# Antibody substitutions against a Paenibacillus helix-turn-helix transcriptional regulator

Target regulator: MRVDRLLSMLLIISGKGAVTGKELAEHFEVSLRTIYRDIEKISEAGIPIASSSGKGGGYYIMDSYNISSLFLNRMRLIRL

Starting antibody Fv, numbered sequentially along each chain: VH: QVQLQESGPGLVKPSQTLSLTCSFSGFSLPKDGSAVGWIRQPSGKGLEWLAYIIYGRPPSYNPSLKSRLTISKDTSKNQVSLKITSVTAADTAVYFCARVKHPYFDYWGQGTLVTVSS VL: DIQMTQSTSSLSASVGDRVTITCRASQRIDEKLAWYQQKPGKAVKLLIYYADMLQSGVPSRFSGSGSGTDYTLTISSLQQEDFATYFCQQHYDYPLTFGQGTKLEIK

A model of the two together, with the target as the first chain:
């Protein structure tokens, strides 16, 4: 359940370029606090997530970092 | 281990440009989703955010000072610089650089005093 | 601009006391609030972010709470090394702004 949410968050952020905490909270039907904790866990996993404040702000993945290689490695471990 | 250190001129004359450099280690702007920012504190006063810069995005500046501030980065040297033009005595303060996360400041340098005096 | 107000500028306490420091924002900030500790001659330390999340390496006697406009930092059993000045900071909107500080002194 939480692992599924974290993966879905990465796909949403990667696909849209920038997403607010409120947008993520609405989408997953969880509190803002849950989203803040999820962002912390994504950062701890070494994924270069960044954010900006104010209107039009939100979370985004830094740079052209290869999210596909991270998913590929996870998929291999799951299949084992 | 994350470390930041400020360097600056100590003394600057009024109307000149104040230049500060933040040298950091233990993280990298392009790779870590981190930014570096500047905060200042006049003697016995509160903290005032000046600017921060994040890789791949325009810098963020305090609007009250924006016309006088320029923040820039040198990612190959792990350095961030701040310039303040047309300084006055009101710019006398301890200047800190700090690593910026969402955007709170998780690691700070020890600060460097800059005095603006004739 | 979002003004951050720490209504108490100075607070006296003894080792072992429970201490609460307050911070009020001029508008709602979605719990995007940080707390810092400053000691003379030392680097400023982050204690709390997102109102209640404890920074790595900070003792568990520190905790944060609050929502809307009203936020608190609590030290559950004051230690000698906790005498310092404490600042809140909102990380909700630009410009990023700090409270004026609360100095915690030995009684």
């Amino acid at each position: 359940m939480r692992v599924d949410r974290l993966l879905s968050m990465l796909l949403i952020i990667s696909g849209k370029g920038a997403v607010t905490g409120k947008e993520l909270a609405e989408h997953f039907e969880v509190s803002l606090r849950t989203i803040y904790r999820d962002i912390e866990k994504i950062s701890e996993a070494g994924i270069p997530i960044a954010s900006s404040s104010g209107k039009g702000g939100g979370y985004y993945i830094m740079d052209s970092y290869n999210i596909s290689s991270l998913f590929l490695n996870r998929m291999r471990l799951i299949r084992l | 281990q994350v470390q930041l250190q400020e360097s600056g001129p100590g003394l600057v004359k009024p109307s000149q440009t104040l230049s500060l450099t933040c040298s950091f280690s233990g993280f990298s702007l392009p790779k870590d989703g981190s930014a570096v920012g500047w905060i200042r504190q006049p003697s016995g006063k509160g903290l005032e955010w000046l600017a921060y810069i994040i890789y791949g995005r325009p810098p963020s500046y305090n609007p009250s000072l924006k016309s006088r501030l320029t923040i820039s980065k040198d990612t190959s040297k792990n350095q961030v610089s701040l310039k303040i033009t047309s300084v006055t005595a009101a710019d006398t303060a301890v200047y800190f650089c700090a690593r910026v996360k969402h955007p709170y400041f998780d690691y700070w340098g020890q600060g460097t005093l800059v005095t603006v005096s004739s | 601009d979002i003004q951050m107000t720490q209504s108490t500028s100075s607070l006296s306490a003894s080792v072992g006391d429970r201490v609460t420091i307050t911070c009020r924002a001029s508008q709602r900030i979605d719990e995007k609030l940080a707390w810092y500790q400053q000691k003379p001659g030392k680097a400023v330390k982050l204690l709390i972010y997102y109102a209640d999340m404890l920074q790595s390496g900070v003792p568990s006697r520190f905790s944060g709470s609050g929502s809307g406009t009203d936020y608190t930092l609590t030290i559950s059993s004051l230690q000698q090394e906790d005498f310092a000045t404490y600042f809140c900071q909102q990380h909700y909107d630009y410009p990023l702004t700090f409270g004026q500080g609360t100095k915690l002194e030995i009684k």

All structures and binding outcomes here are computed, not measured.

## Mutant 1

Q: Characterise the predicted outcome of heavy-chain Gly33 to Ser and His102 to Phe.

A: Impaired binding, so the starting antibody remains the working design. In CDR-H3, His102 hydrogen-bonds to target Ser51 and nestles against Ile39, Ile49, Ala50 and Tyr59. Phe lacks polar ring atoms and keeps only Ile49 and Ala50. That may explain the decline, although Ser33, now against target Pro48, could contribute.

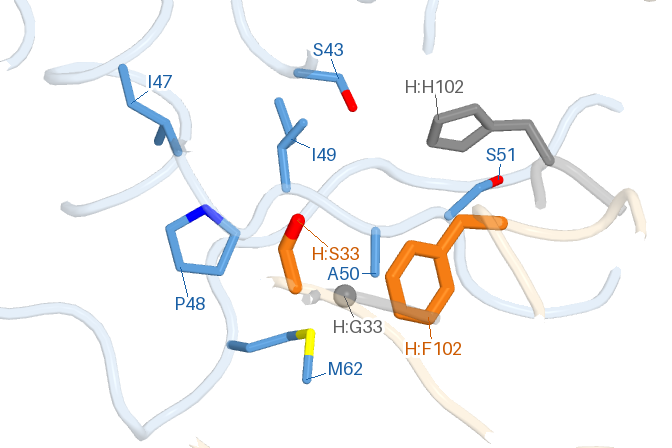
Heavy-chain Gly33 to Ser and His102 to Phe near target Pro48 through Ser51, with old side chains gray, new ones orange and target residues blue. Only one of the repeated predictions is pictured each time, with dashes for its possible hydrogen bonds; a bond that most other predictions lack is treated as absent in the text.

## Mutant 2

Q: Describe the change in predicted affinity from heavy-chain Tyr104 to Phe.

A: It holds about steady, and Tyr stays. This CDR-H3 residue only grazes target Glu40 and Phe makes no lasting contact, so the hydroxyl seems dispensable.

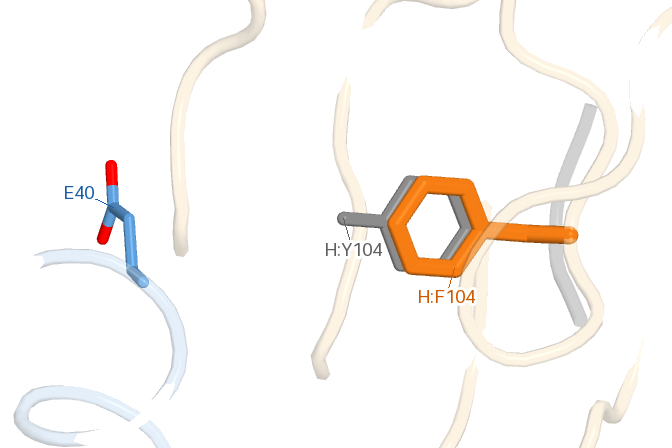
Heavy-chain Tyr104 to Phe, with target Glu40.

## Mutant 3

Q: How would binding shift with light-chain Tyr94 to Gln?

A: No real shift is predicted, and Gln is not adopted. Both residues lie against target Ser53 and hydrogen-bond to its backbone, suggesting this CDR-L3 position needs no ring.

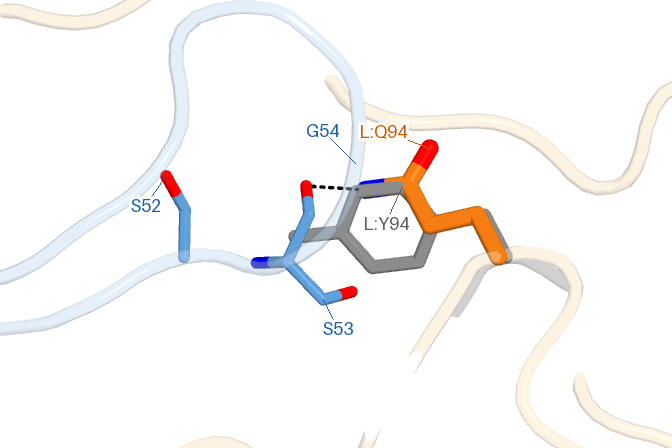
Light-chain Tyr94 to Gln, with target Ser52, Ser53 and Gly54.

## Mutant 4

Q: What's the verdict on heavy-chain Leu29 to Phe and Pro103 to His?

A: Favorable: much stronger predicted binding, and both enter the working design. In CDR-H3, Pro103 rests on target Ser53, whereas His rests on Ser51. Phe29 in CDR-H1 has no stable target contact. Light-chain Tyr92 and Asp93 gain packing with target Lys55, so the loops may settle differently, but neither substitution can be credited alone.

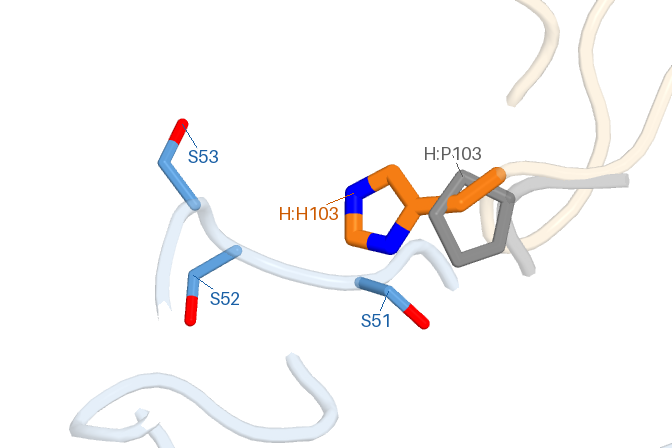
Heavy-chain Pro103 to His, with target Ser51, Ser52 and Ser53.

## Mutant 5

Q: Characterise the predicted outcome of light-chain Tyr50 to Val and Asp93 to Gln.

A: Greatly impaired binding, and both are dropped. Tyr50 in CDR-L2 lies against target Tyr36 and hydrogen-bonds to Tyr59, while Asp93 in CDR-L3 meets target Lys55. Val cannot form that bond, but the mutant cannot be placed reliably, leaving the cause uncertain.

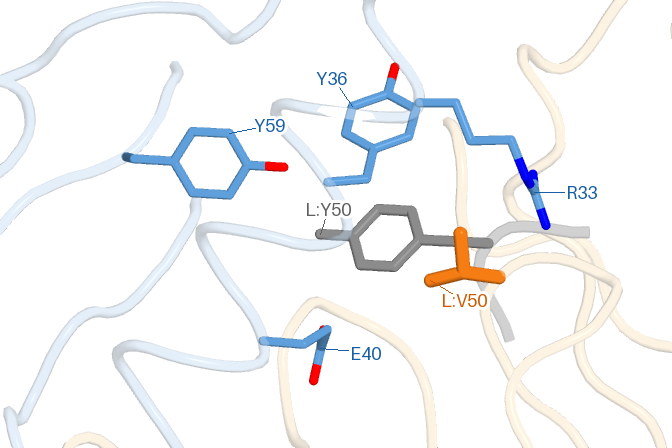
Light-chain Tyr50 to Val, with target Tyr36 and Tyr59.

## Mutant 6

Q: Describe the change in predicted affinity from light-chain Tyr94 to Thr.

A: It rises, and Thr94 joins the working design. Tyr's packing and hydrogen bond with target Ser53 give way to a faint touch on Gly54. The contacts do not explain the gain; perhaps a smaller residue fits better beside this target loop.

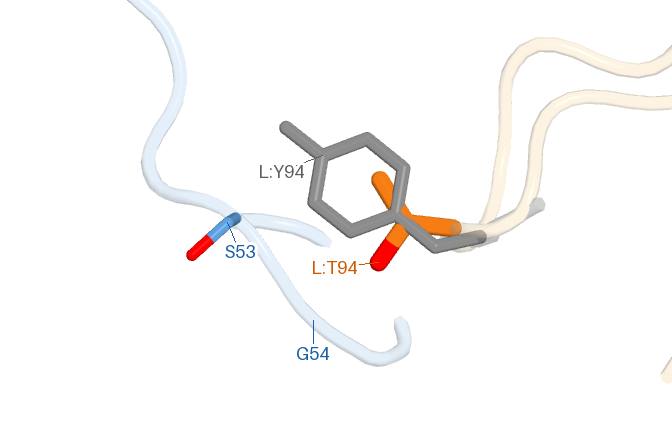
Light-chain Tyr94 to Thr, with target Ser53 and Gly54.

## Mutant 7

Q: How would binding shift with heavy-chain Arg57 to Tyr and light-chain Tyr50 to Phe?

A: It is predicted to weaken sharply, so neither is kept. Tyr57 in CDR-H2 still meets target Tyr60 but lacks Arg's charge. Phe50 still meets target Tyr36 but has no hydroxyl to bond with Tyr59. Either loss could be responsible.

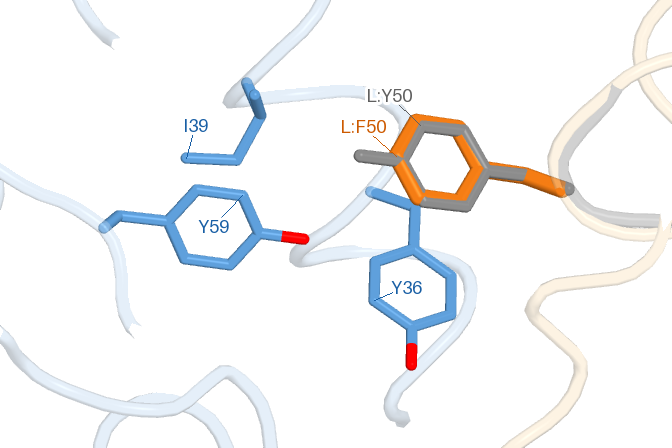
Light-chain Tyr50 to Phe, with target Tyr36, Ile39 and Tyr59.

## Mutant 8

Q: What's the verdict on heavy-chain Arg57 to Ile and light-chain Asp30 to Glu?

A: Unfavorable: much weaker predicted binding, and the working design stands. Ile57 scarcely reaches target Tyr60. In CDR-L1, Glu30 loses Asp's salt bridge to target Lys22 despite having the same charge, so length may matter at either site.

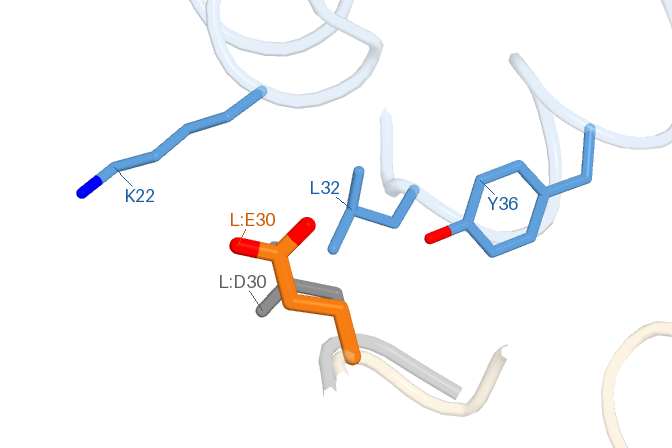
Light-chain Asp30 to Glu, with target Lys22, Leu32 and Tyr36.

## Mutant 9

Q: Characterise the predicted outcome of heavy-chain His103 to Gly.

A: Greatly impaired binding, so His stays. In the working design it only brushes target Ser51 through Ser53, yet with Gly, light-chain Tyr92 and Asp93 lose their hydrogen bonds to target Gly56 and Lys55. His may brace the neighbouring loop in a way flexible Gly cannot.

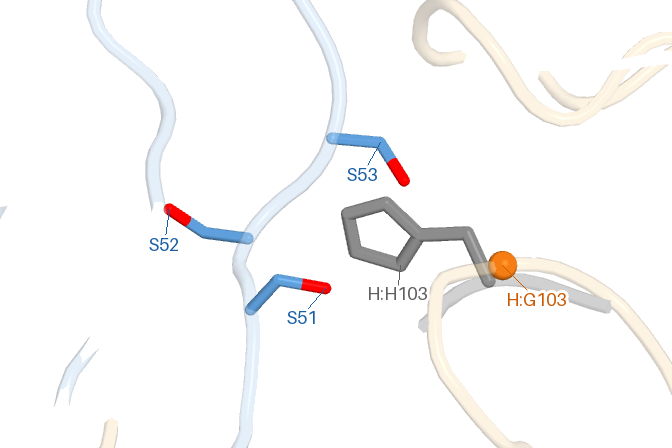
Heavy-chain His103 to Gly, with target Ser51, Ser52 and Ser53.

## Mutant 10

Q: Describe the change in predicted affinity from heavy-chain Ser34 to Val.

A: It stays about level, and Val is not adopted. Neither residue at this CDR-H1 position steadily touches the target, which may explain the tolerance, though some backbone hydrogen bonds disappear elsewhere.

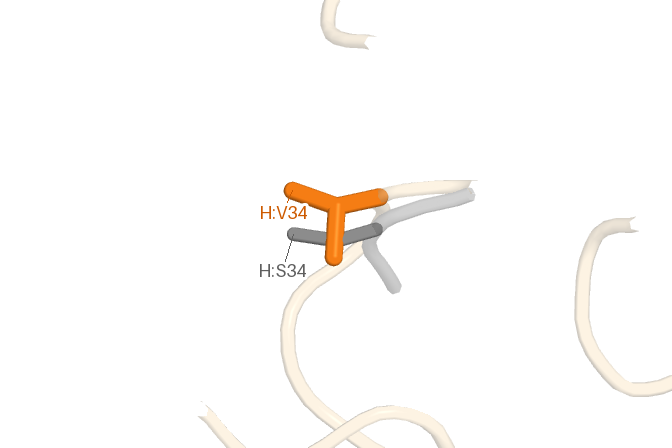
Heavy-chain Ser34 to Val, with no target residue close enough to draw.

## Mutant 11

Q: How would binding shift with heavy-chain Arg57 to Phe and light-chain Asp30 to Val?

A: It is expected to weaken greatly, and both are discarded. Uncharged Val cannot replace Asp30's salt bridge to target Lys22, and Phe may disturb Arg57's fit against target Tyr60. No dependable bound structure emerges to check either idea.

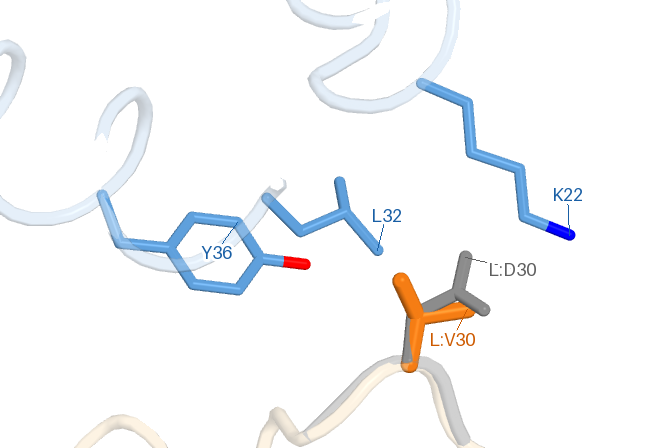
Light-chain Asp30 to Val, overlaid on the working design's pose, with target Lys22, Leu32 and Tyr36.

## Mutant 12

Q: What's the verdict on heavy-chain Arg57 to Phe and light-chain Asp93 to Gln?

A: Unfavorable: far weaker predicted binding, so neither carries forward. Arg57 leans on target Tyr60, and Asp93 hydrogen-bonds to the backbone of target Lys55. The mutant's placement is too uncertain to show what becomes of either contact.

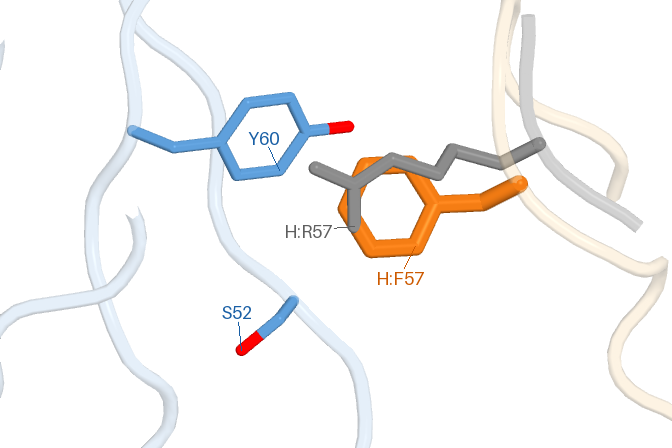
Heavy-chain Arg57 to Phe, with target Ser52 and Tyr60.

## Mutant 13

Q: Characterise the predicted outcome of light-chain Asp52 to Glu and Thr94 to Asn.

A: Essentially unchanged binding, and the working design stands. In CDR-L2, the longer Glu52 keeps the salt bridge to target Arg33 and adds one to Arg37, without evident net benefit. Asn94, like Thr, only skims the target.

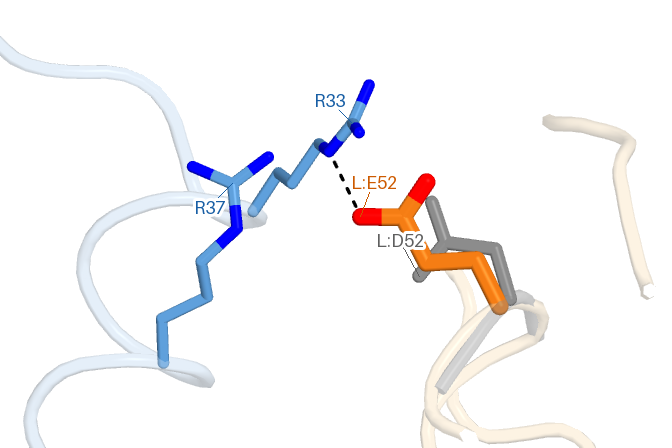
Light-chain Asp52 to Glu, with target Arg33 and Arg37.

## Mutant 14

Q: Describe the change in predicted affinity from heavy-chain Lys31 to Ile and light-chain Asp30 to Trp.

A: It falls, and both are dropped. Trp30 preserves contact with target Lys22, Leu32 and Tyr36 but forfeits the salt bridge. That seems the likelier cause, since Ile31 in CDR-H1, like Lys, hardly reaches the target.

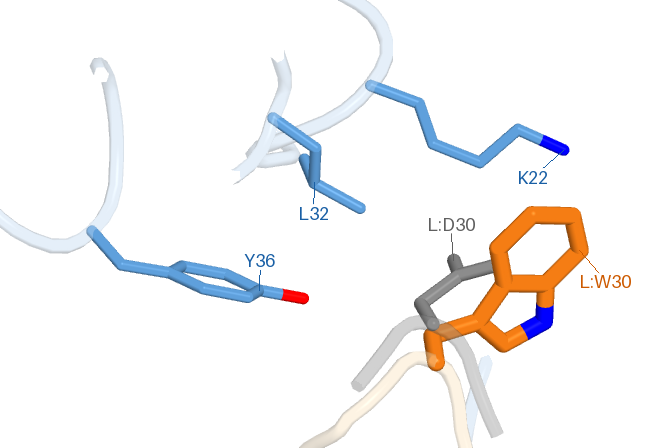
Light-chain Asp30 to Trp, with target Lys22, Leu32 and Tyr36.

## Mutant 15

Q: How would binding shift with heavy-chain Tyr55 to Trp?

A: Little shift is expected, and Tyr stays. Either ring at this CDR-H2 position merely grazes target Met62, so extra bulk appears to add nothing.

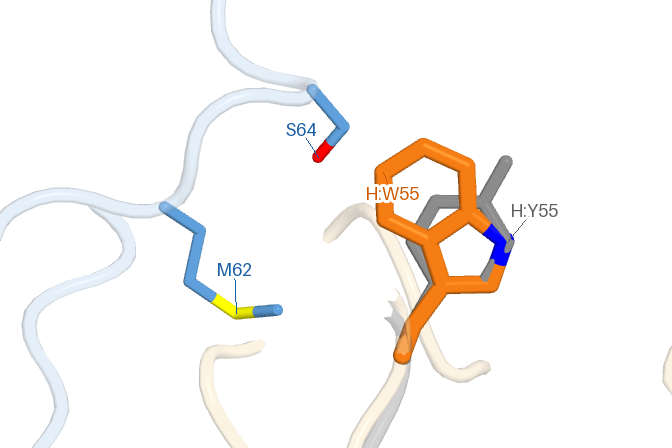
Heavy-chain Tyr55 to Trp, with target Met62 and Ser64.

## Mutant 16

Q: What's the verdict on heavy-chain Tyr55 to Ala and light-chain Asp93 to Ser?

A: Indifferent: no real predicted change, and neither is kept. Ala55 still brushes target Met62. Ser93 stays against target Lys55 without the hydrogen bond, suggesting that neither this bond nor the Tyr55 ring is essential.

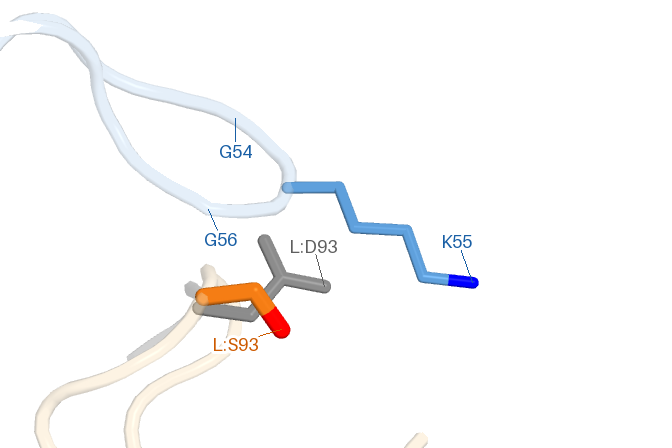
Light-chain Asp93 to Ser, with target Gly54, Lys55 and Gly56.

## Mutant 17

Q: Characterise the predicted outcome of heavy-chain His102 to Thr.

A: Impaired binding, so His remains. The smaller Thr touches target Ala50 and Tyr59 but loses Ile39, Ile49 and the Ser51 hydrogen bond, and new bonds elsewhere do not compensate. Together with mutant 1, this suggests the site prefers a polar ring.

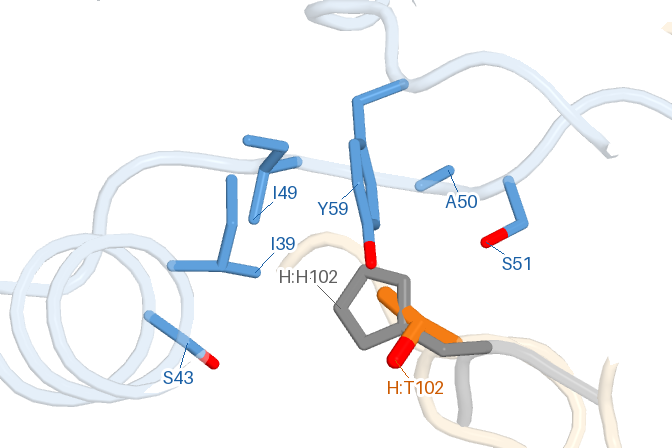
Heavy-chain His102 to Thr, with target Ile39, Ile49, Ala50, Ser51 and Tyr59.

## Mutant 18

Q: Describe the change in predicted affinity from heavy-chain Ile54 to Leu and His103 to Gln.

A: It falls, and neither is adopted. Leu54 in CDR-H2 reaches target Tyr60 as well as Met62, and Gln103 hydrogen-bonds to target Ser53. However, light-chain Tyr92 and Asp93 lose the same bonds as in mutant 9, consistent with a supporting role for His103.

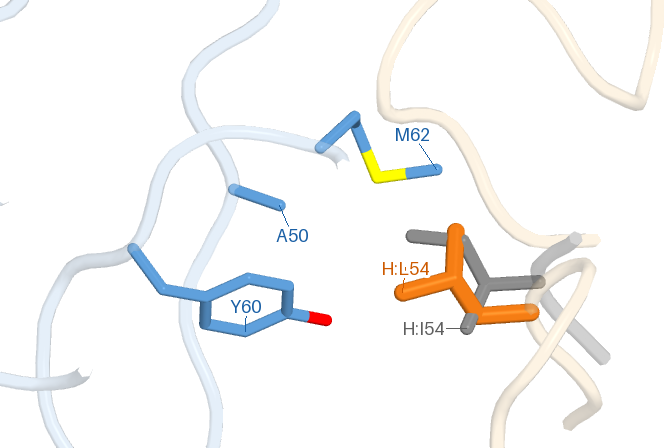
Heavy-chain Ile54 to Leu, with target Ala50, Tyr60 and Met62.

## What this target wants

The best design is mutant 6, carrying heavy-chain Leu29 to Phe and Pro103 to His plus light-chain Tyr94 to Thr. It is predicted to bind far better than the start, with moderate confidence in its interface.

Its sequence: VH: QVQLQESGPGLVKPSQTLSLTCSFSGFSFPKDGSAVGWIRQPSGKGLEWLAYIIYGRPPSYNPSLKSRLTISKDTSKNQVSLKITSVTAADTAVYFCARVKHHYFDYWGQGTLVTVSS VL: DIQMTQSTSSLSASVGDRVTITCRASQRIDEKLAWYQQKPGKAVKLLIYYADMLQSGVPSRFSGSGSGTDYTLTISSLQQEDFATYFCQQHYDTPLTFGQGTKLEIK

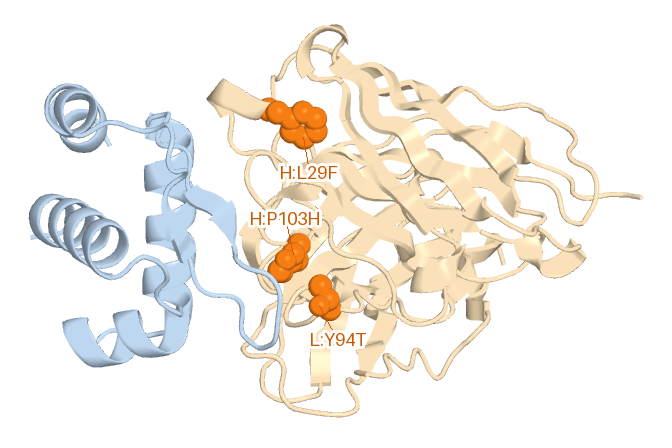
The final complex, with the target pale blue, the antibody pale orange and the substituted side chains as orange spheres.

On the heavy chain, the predictions favor His102 for packing and hydrogen bonding at the target's Ile49 to Ser51 strand, and His103, apparently as loop support. On the light chain, they favor a small polar residue such as Thr at 94.

They also favor heavy-chain Arg57 against target Tyr60, the short acidic light-chain Asp30 beside target Lys22, and light-chain Tyr50, whose ring meets target Tyr36 and whose hydroxyl reaches Tyr59. These preferences are less certain because they rest on paired substitutions. Either acid seems to suit light-chain 52, opposite target Arg33.

The predictions argue against trading these charged or hydrogen-bonding side chains for hydrophobic ones, or replacing heavy-chain His103 with Gly. Heavy-chain 34, 55 and 104 tolerate the changes tried but show no predicted gain.